# Side-chain changes in a nanobody against a NUDIX hydrolase

The site on the NUDIX family hydrolase from Butyrivibrio crossotus posed a mixed chemical problem: a binder had to meet an exposed, acidic strand edge while also covering a helical surface where aromatic and aliphatic side chains lay beside charged ones.

Target sequence: MQIEIEIDNYISFDTFKERKAARAIIKDGDRFLLVRGPEGDFKFPGGGQENGENLSKTLCREVMEETGYEIAGGTIRDFGTVKELRKKTGTVVMLSHYFTCCVTGKSEVHNGDYVPVWLTLKEAFAINSGIKDYEKFPWVLRENYVMEYLLHNRHV

Starting nanobody: EVQLVESGGGLVQPGGSLTLSCAASGFIISISSKAWYRQAPGKKRELVAGINYLGTTDYMDSVKGRFTISRDNAKNSVYLQMNSLRAEDTAVYYCATPGPRITSSLSESKFDLWGQGTLVTVSS

Folding the sequences together gives this model.
């Protein structure tokens, strides 16, 4: 899966810096490990790459920080990318790499503003689809794209 | 491997109505921008009507008030209701979308996936 999301009608090419993120698709039966954000939206666990990280390290760190789960070694597989472009000039272009992976166990971590939840993508997508202000909440568009793609393509 | 398939074209008398439909085979995200273009013999292809992922619509001047674009996100389909048809509306009508891209633009250059077209003939 390789997609590009263009928010607003214009993209400046004068200057931009590409930033990478790693995001996890973690399935157990018909339920997926997601995180509930401050708007009541659901996201795949993940976040931006830090200096000195490869994407696998980013993925493991973000899943642990946001959910308390450890990723099972050797289970990380490339799924696809989402490139996000915005109207505002000189901003960072976000390239989100999605990986399928499994988890082995959960530590007793109670930090962060996100609440980890196991739920179906149908439920998560339905709730997220009520959030339509994509200028204020552009990550909902990205996450909804990936959720709808997975609901259509049952090969994960 | 995604294809767009138009339907609903045909022969109609001036003043008549037609509804064009466009369906996708394979996956296109339900809120993707969609547009109808047309091409008459010897003319350049032109935007007739479009609807972007925000729900904003745009119409060419000569069809405004006569044609209505709509979509059904649950069926991943787009429609063109054409009323008060005129001889100058005779053309091959094409459905188009950005394919895997999401963009608010309705510019032809942003549209990567095109149907094969459906013929509309307005003749007495």
């Amino acid at each position: 899966m390789q997609i590009e999301i263009e928010i607003d009608n214009y993209i400046s090419f004068d200057t931009f810096k590409e930033r990478k993120a790693a995001r996890a698709i973690i399935k157990d039966g018909d339920r997926f490990l997601l995180v509930r954000g401050p708007e009541g939206d659901f996201k795949f666990p993940g976040g931006g790459q830090e200096n000195g990280e490869n994407l696998s390290k980013t993925l493991c760190r973000e899943v642990m920080e946001e959910t308390g789960y450890e990723i099972a070694g050797g289970t990380i597989r490339d799924f696809g990318t989402v490139k996000e472009l915005r109207k505002k000039t000189g901003t960072v272009v976000m390239l989100s790499h999605y990986f399928t992976c499994c988890v082995t166990g959960k530590s007793e971590v109670h930090n962060g503003d996100y609440v980890p939840v196991w739920l179906t993508l149908k439920e998560a997508f339905a709730i997220n689809s009520g959030i339509k202000d994509y200028e204020k909440f552009p990550w909902v568009l990205r996450e909804n794209y990936v959720m709808e793609y997975l609901l259509h393509n049952r090969h994960v | 491997e995604v294809q767009l398939v138009e339907s609903g074209g045909g022969l109609v008398q001036p003043g008549g109505s037609l509804t064009l439909s466009c369906a996708a085979s394979g996956f296109i995200i339900s809120i993707s921008s969609k547009a109808w273009y047309r091409q008459a013999p010897g003319k350049k292809r032109e935007l007739v009507a479009g609807i972007n992922y925000l729900g904003t619509t745009d119409y060419m001047d000569s069809v405004k008030g006569r044609f209505t674009i709509s979509r059904d996100n649950a069926k991943n389909s787009v429609y063109l209701q054409m009323n008060s048809l005129r001889a100058e509306d005779t053309a091959v009508y094409y459905c188009a979308t950005p394919g895997p891209r999401i963009t608010s633009s309705l510019s032809e250059s942003k549209f990567d996936l095109w149907g094969q077209g459906t013929l509309v003939t307005v003749s007495s």

Residues were numbered sequentially along each chain, without an antibody convention. Initially, the nanobody's CDR1 loop lay against the target helix around Tyr145, CDR2 covered target Tyr134 and Leu141, and CDR3 paired with the target strand at Glu4 and Glu6. All structures and outcomes were computed, and none was checked by experiment. Each variant was compared with the parent sequence, the best design at that point.

## 1. Position 28

Mutating isoleucine 28 to valine in CDR1 was predicted to be tolerated, and the parent sequence was kept. The isoleucine had no consistent target contact and the valine only grazed target Glu148, so removing a methyl group here probably disturbed little.

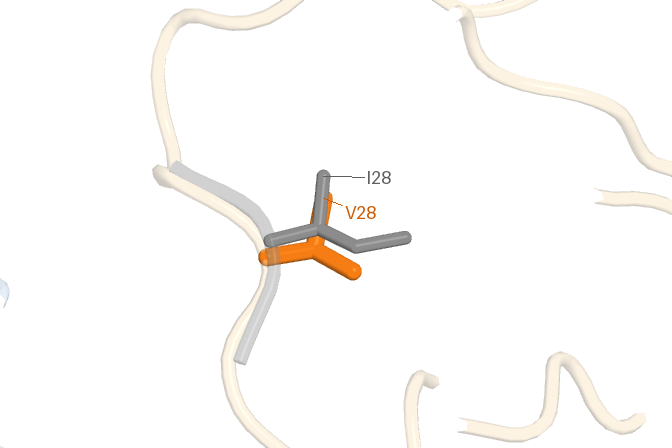
Isoleucine 28 to valine, with the old side chain gray and the new one orange; target residues, blue elsewhere, are too distant to appear. Each close-up shows one of several predicted models, with close polar atoms joined by dashes; the text counts only contacts that most of the models share.

## 2. Positions 54, 57 and 100

Together, leucine 54 to tyrosine, threonine 57 to isoleucine and proline 100 to asparagine gave a predicted gain, and all were carried forward. In CDR2, Tyr54 kept the contact with target Tyr134 and added Glu135, while position 57 stayed out of the interface. In CDR3, position 100 exchanged a backbone hydrogen bond to target Tyr145 for one to the backbone of Glu4. Binder Tyr53 also bonded to the backbone of target Glu6, and binder Ile102 reached target Ile3. Removing proline may have eased strand pairing, but no mutation could be credited alone.

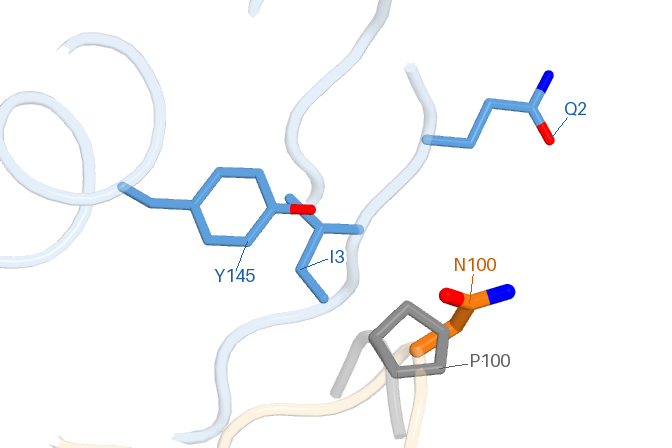
Proline 100 to asparagine, with target Gln2, Ile3 and Tyr145.

## 3. Position 29

Computed binding went up with isoleucine 29 to alanine, and this variant became the parent sequence. Both CDR1 side chains rested against target Tyr145. Binder Tyr54 gained packing and a hydrogen bond with target Asp8, and binder Arg101 a salt bridge with target Glu6, while binder Asn100 and Ser104 lost hydrogen bonds to target Glu4 and Asn9, respectively. The smaller side chain may have let the loops settle more favorably.

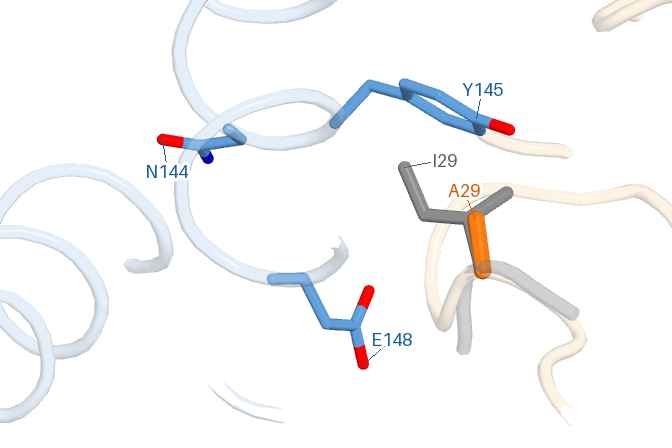
Isoleucine 29 to alanine, beside target Asn144, Tyr145 and Glu148.

## 4. Position 53

Tyrosine 53 to leucine was predicted to be damaging and was not retained. This CDR2 tyrosine had lain against target Tyr134 and Leu141 and hydrogen-bonded to the Glu6 backbone. Leucine kept only the Tyr134 contact, suggesting that it lacked the reach and the hydroxyl to span the site.

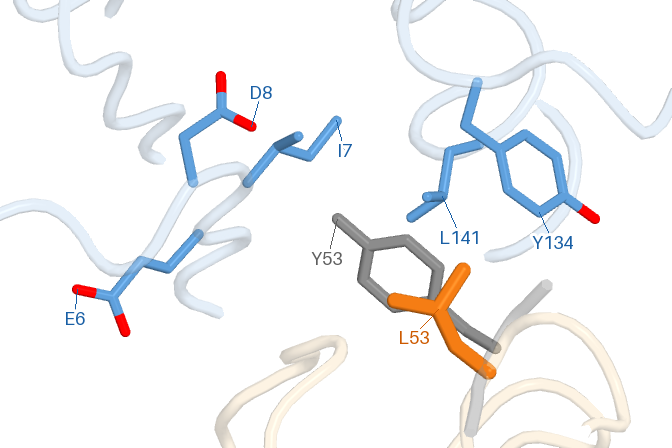
Tyrosine 53 to leucine, with target Glu6, Tyr134 and Leu141.

## 5. Position 110

Lysine 110 to tyrosine left computed binding about level, so the lysine stayed. Its salt bridge from CDR3 to target Glu6 gave way to packing against that residue, and binder Asn100 regained its backbone bond to target Glu4. The charge pair therefore appeared replaceable.

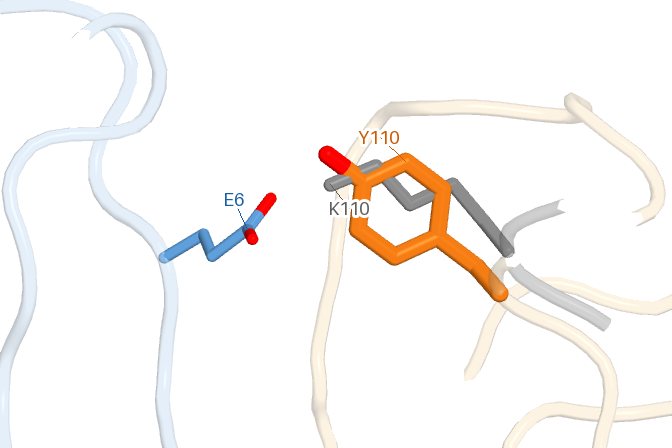
Lysine 110 to tyrosine, beside target Glu6.

## 6. Positions 54 and 105

The variant combining tyrosine 54 to methionine and serine 105 to phenylalanine was inferior by the score and was set aside. Met54, lacking a ring and hydroxyl, lost target Asp8 and only brushed Tyr134. In CDR3, Phe105 met target Asn9, whereas the serine had skimmed target Lys87. Binder Tyr53 and Arg101 also lost polar links to target Glu6, which restored bonds to target Glu4 and Asn9 apparently did not offset.

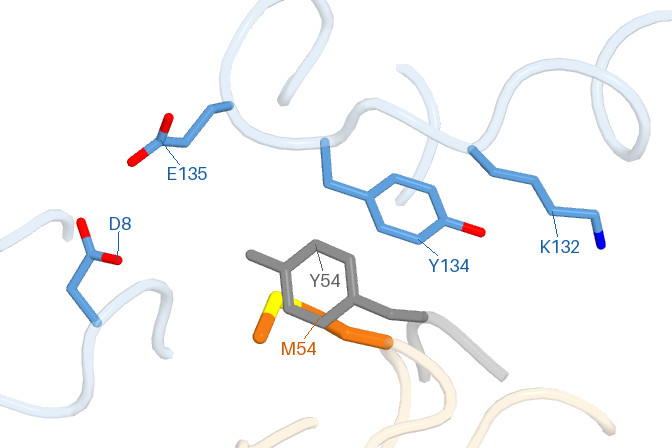
Tyrosine 54 to methionine, with target Asp8, Tyr134 and Glu135.

## 7. Positions 27, 53 and 103

Phenylalanine 27 to glutamine, tyrosine 53 to methionine and threonine 103 to histidine produced a large predicted loss and were dropped. The Phe27 ring in CDR1 had covered target Tyr145, Glu148, Tyr149 and His152, of which glutamine retained only His152. Met53 made just glancing contacts, and His103 in CDR3 touched target Glu6 without threonine's hydrogen bond. Each loop gave something up, so the cause could not be isolated.

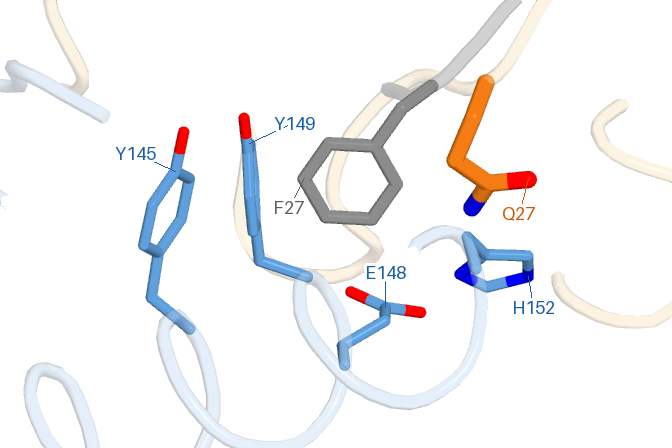
Phenylalanine 27 to glutamine, with target Tyr145, Glu148, Tyr149 and His152.

## 8. Positions 27 and 105

With phenylalanine 27 to isoleucine and serine 105 to tryptophan, the nanobody was expected to be a much weaker binder, and the parent sequence stood. Ile27 met target Tyr149, His152 and Asn153 but left Tyr145 and Glu148, suggesting that a branched chain substituted poorly for a flat ring. Position 105 merely traded a faint contact with target Lys87 for one with Glu6, while binder Tyr54 and Ser104 lost hydrogen bonds.

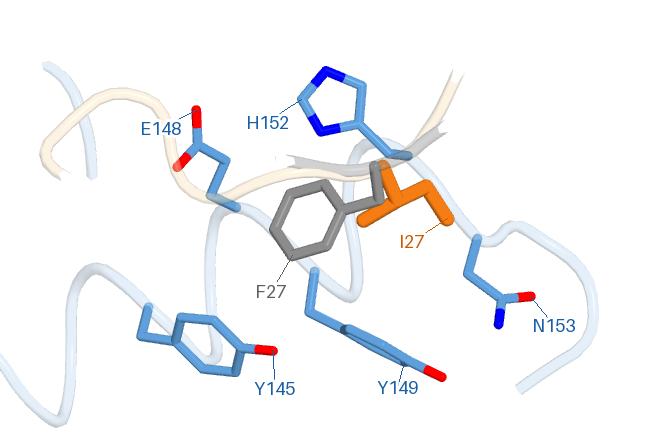
Phenylalanine 27 to isoleucine, with target Tyr145, Tyr149, His152 and Asn153.

## 9. Positions 27 and 30

Pairing phenylalanine 27 to isoleucine with serine 30 to isoleucine sent computed binding sharply down, and neither was kept. The complex could not be modelled reliably, leaving the new contacts unknown. Binder Ser30 had bonded to target Glu148 through backbone and side chain, so removing its hydroxyl along with the ring plausibly loosened CDR1.

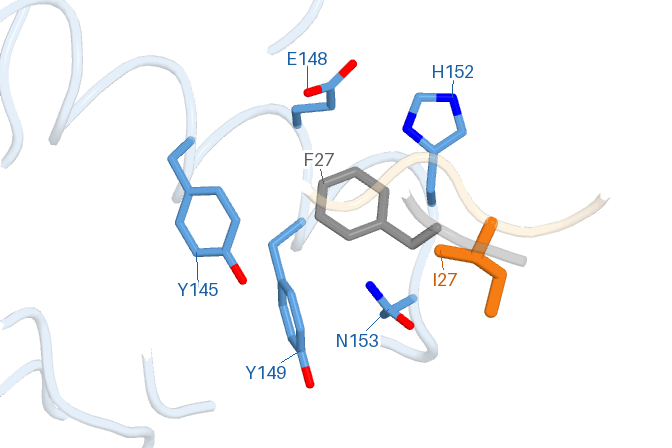
Phenylalanine 27 to isoleucine, with target Tyr145, Glu148, Tyr149 and His152.

## 10. Positions 27, 31 and 54

Phenylalanine 27 to histidine, isoleucine 31 to aspartate and tyrosine 54 to glutamate were predicted to be severely damaging together and were discarded. No dependable binding geometry emerged. In the parent sequence, Ile31 of CDR1 touched target Leu141 and Tyr54 bonded to target Asp8. The new carboxylates might thus have faced a nonpolar surface and a like charge, while histidine offered the helix a more polar ring.

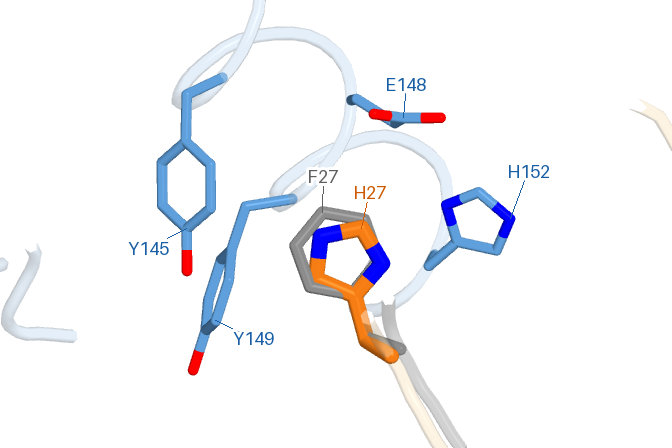
Phenylalanine 27 to histidine, with target Tyr145, Glu148, Tyr149 and His152.

## 11. Positions 29 and 54

Alanine 29 to leucine with tyrosine 54 to leucine was far inferior by the score and went no further. Leu29 touched target Glu148 as well as Tyr145, while Leu54 kept target Tyr134 but lost Asp8. Binder Ile31 left target Leu141, and binder Tyr53 lost its bond to target Glu6. Both the added bulk in CDR1 and the missing hydroxyl in CDR2 could have contributed.

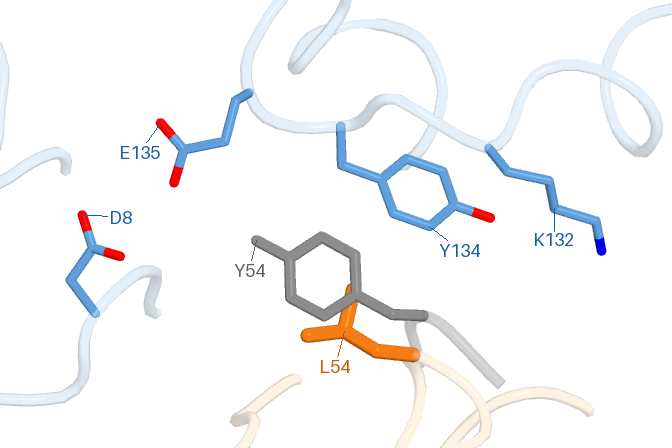
Tyrosine 54 to leucine, with target Asp8, Lys132, Tyr134 and Glu135.

## 12. Position 53

Changing tyrosine 53 to serine caused a large predicted loss, so the tyrosine remained. Serine scarcely reached target Leu141 and lost both Tyr134 and the Glu6 backbone. Given the milder loss with leucine, this suggested that nonpolar bulk mattered and that a hydroxyl on a short side chain was no substitute.

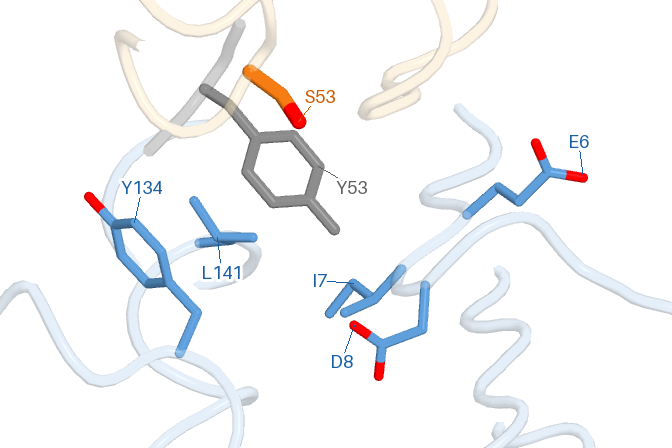
Tyrosine 53 to serine, with target Glu6, Tyr134 and Leu141.

## 13. Positions 29, 31 and 103

A variant carrying alanine 29 to asparagine, isoleucine 31 to phenylalanine and threonine 103 to arginine was expected to bind far more weakly and was not adopted. Asn29 added a hydrogen bond to target Glu148, and Phe31 reached target Phe125 and Asn144 besides Leu141. Arg103 replaced a hydrogen bond to target Glu6 with a salt bridge, as binder Arg101 lost its own. These contacts did not explain so large a loss, although crowding in CDR1 was possible.

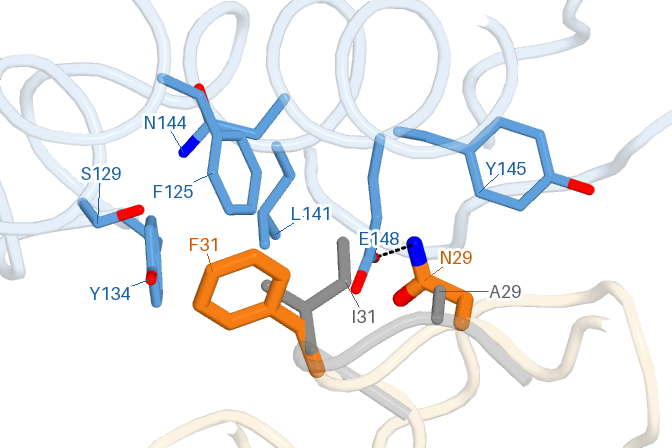
Isoleucine 31 to phenylalanine and alanine 29 to asparagine, with target Phe125, Leu141, Asn144, Tyr145 and Glu148.

## 14. Positions 29 and 54

Reverting alanine 29 to isoleucine and tyrosine 54 to leucine drove computed binding far down, leaving the parent sequence in place. Ile29 still touched target Tyr145, but Leu54 lost target Asp8 and held only Tyr134. Binder Ile31 and Tyr53 again lost their links to target Leu141 and Glu6, respectively. Because position 29 alone had made a smaller difference in variant 3, the mutation at 54 probably added to the cost.

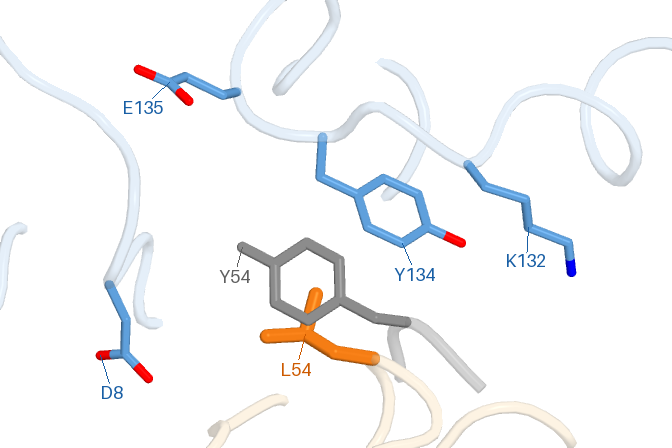
Tyrosine 54 to leucine, shown with target Asp8 and Tyr134.

## 15. Positions 99 and 101

Glycine 99 to arginine together with arginine 101 to isoleucine was predicted to be advantageous, and both CDR3 mutations entered the parent sequence. Position 99 only grazed target Ile3 before and after. Ile101 kept the packing against target Glu4 and Glu6 without arginine's salt bridges, so the contacts did not account for the gain. A β-branched residue may have favored the extended backbone used in strand pairing, but neither mutation was tested alone.

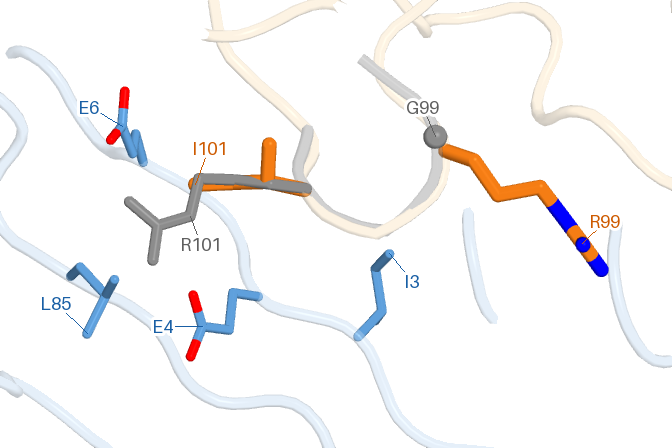
Arginine 101 to isoleucine and glycine 99 to arginine, with target Ile3, Glu4, Glu6 and Leu85.

## 16. Positions 54 and 100

Tyrosine 54 to arginine and asparagine 100 to isoleucine brought a large predicted loss and were not retained. Tyr54 had engaged target Asp8 and Tyr134, whereas Asn100 only skimmed target Ile3 and Glu4. The variant's placement was too uncertain to reveal new contacts or to show which mutation was responsible.

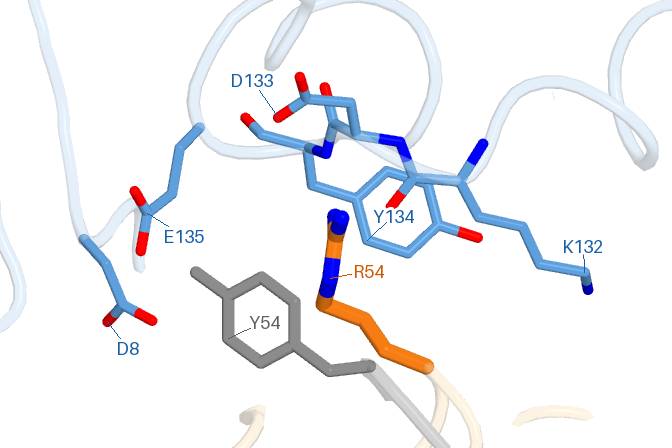
Tyrosine 54 to arginine, with the variant laid onto the parent's pose near target Asp8, Asp133, Tyr134 and Glu135.

## 17. Position 104

Serine 104 to threonine was neutral by the score, and the serine was kept. Threonine preserved this CDR3 position's hydrogen bond to target Lys87 but not the one to Asp8, suggesting that the latter contributed little.

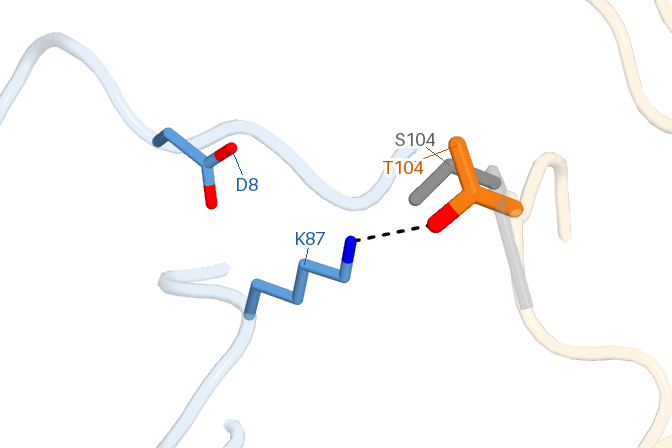
Serine 104 to threonine, beside target Asp8 and Lys87.

## 18. Position 102

Isoleucine 102 to tyrosine was predicted to be highly damaging and was discarded. Both residues lay against target Ile3, Ile5 and Tyr145 and paired the CDR3 backbone with target Glu4 and Glu6. The unchanged contacts offered no explanation, though the larger, more polar ring may have fitted poorly between strand and helix.

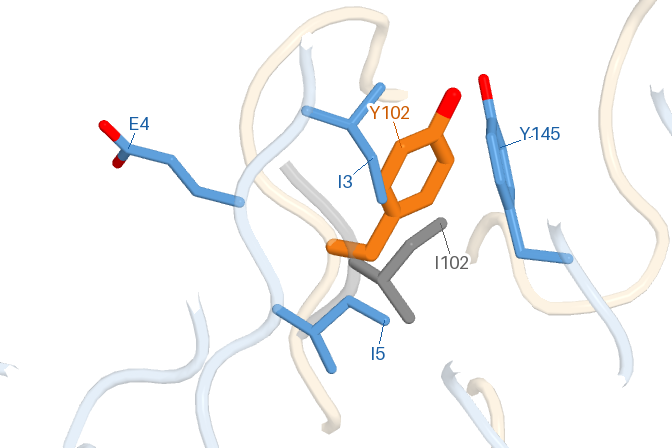
Isoleucine 102 to tyrosine, with target Ile3, Glu4, Ile5 and Tyr145.

## The final design and what the predictions favored

Variant 15 was the best overall and was expected to be a far stronger binder than the starting nanobody, with a confidently modelled interface. Its accumulated new residues were Ala29, Tyr54, Ile57, Arg99, Asn100 and Ile101.

Final sequence: EVQLVESGGGLVQPGGSLTLSCAASGFIASISSKAWYRQAPGKKRELVAGINYYGTIDYMDSVKGRFTISRDNAKNSVYLQMNSLRAEDTAVYYCATPRNIITSSLSESKFDLWGQGTLVTVSS

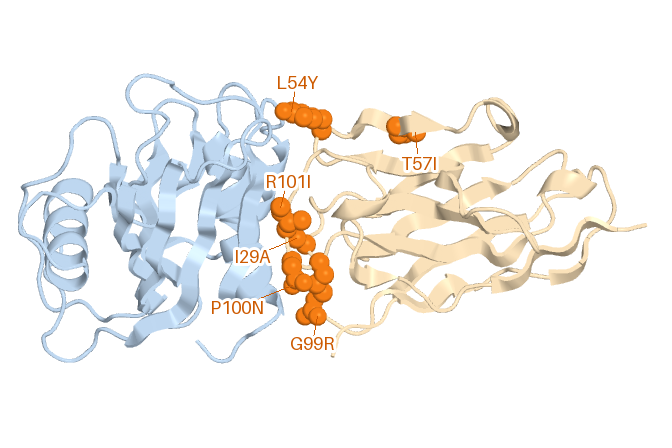
The final complex, with the target pale blue, the binder pale orange and side chains that differ from the start as orange spheres.

Against the target helix, the predictions favored a CDR1 with a nonpolar aromatic ring at 27, a small side chain at 29, serine at 30 to bond with target Glu148, and isoleucine at 31 against target Leu141. Of these preferences, only that at 29 was isolated by a single mutation. In CDR2 they favored tyrosines at 53 and 54, which combined packing against target Tyr134 with hydrogen bonds to the target's Glu6 backbone and Asp8. In CDR3 they favored backbone pairing along the target strand, with an aliphatic Ile102 flanked by Ile101 and the hydroxyl-bearing residues at 103 and 104.

The predictions argued against shrinking binder Tyr53 or placing tyrosine at 102 and, on the evidence of combined mutations, against replacing Phe27 or Tyr54. Despite the target strand's acidity, salt bridges from binder positions 101 and 110 appeared replaceable, and the models favored side chains of suitable size and shape over simply adding contacts or charge pairs.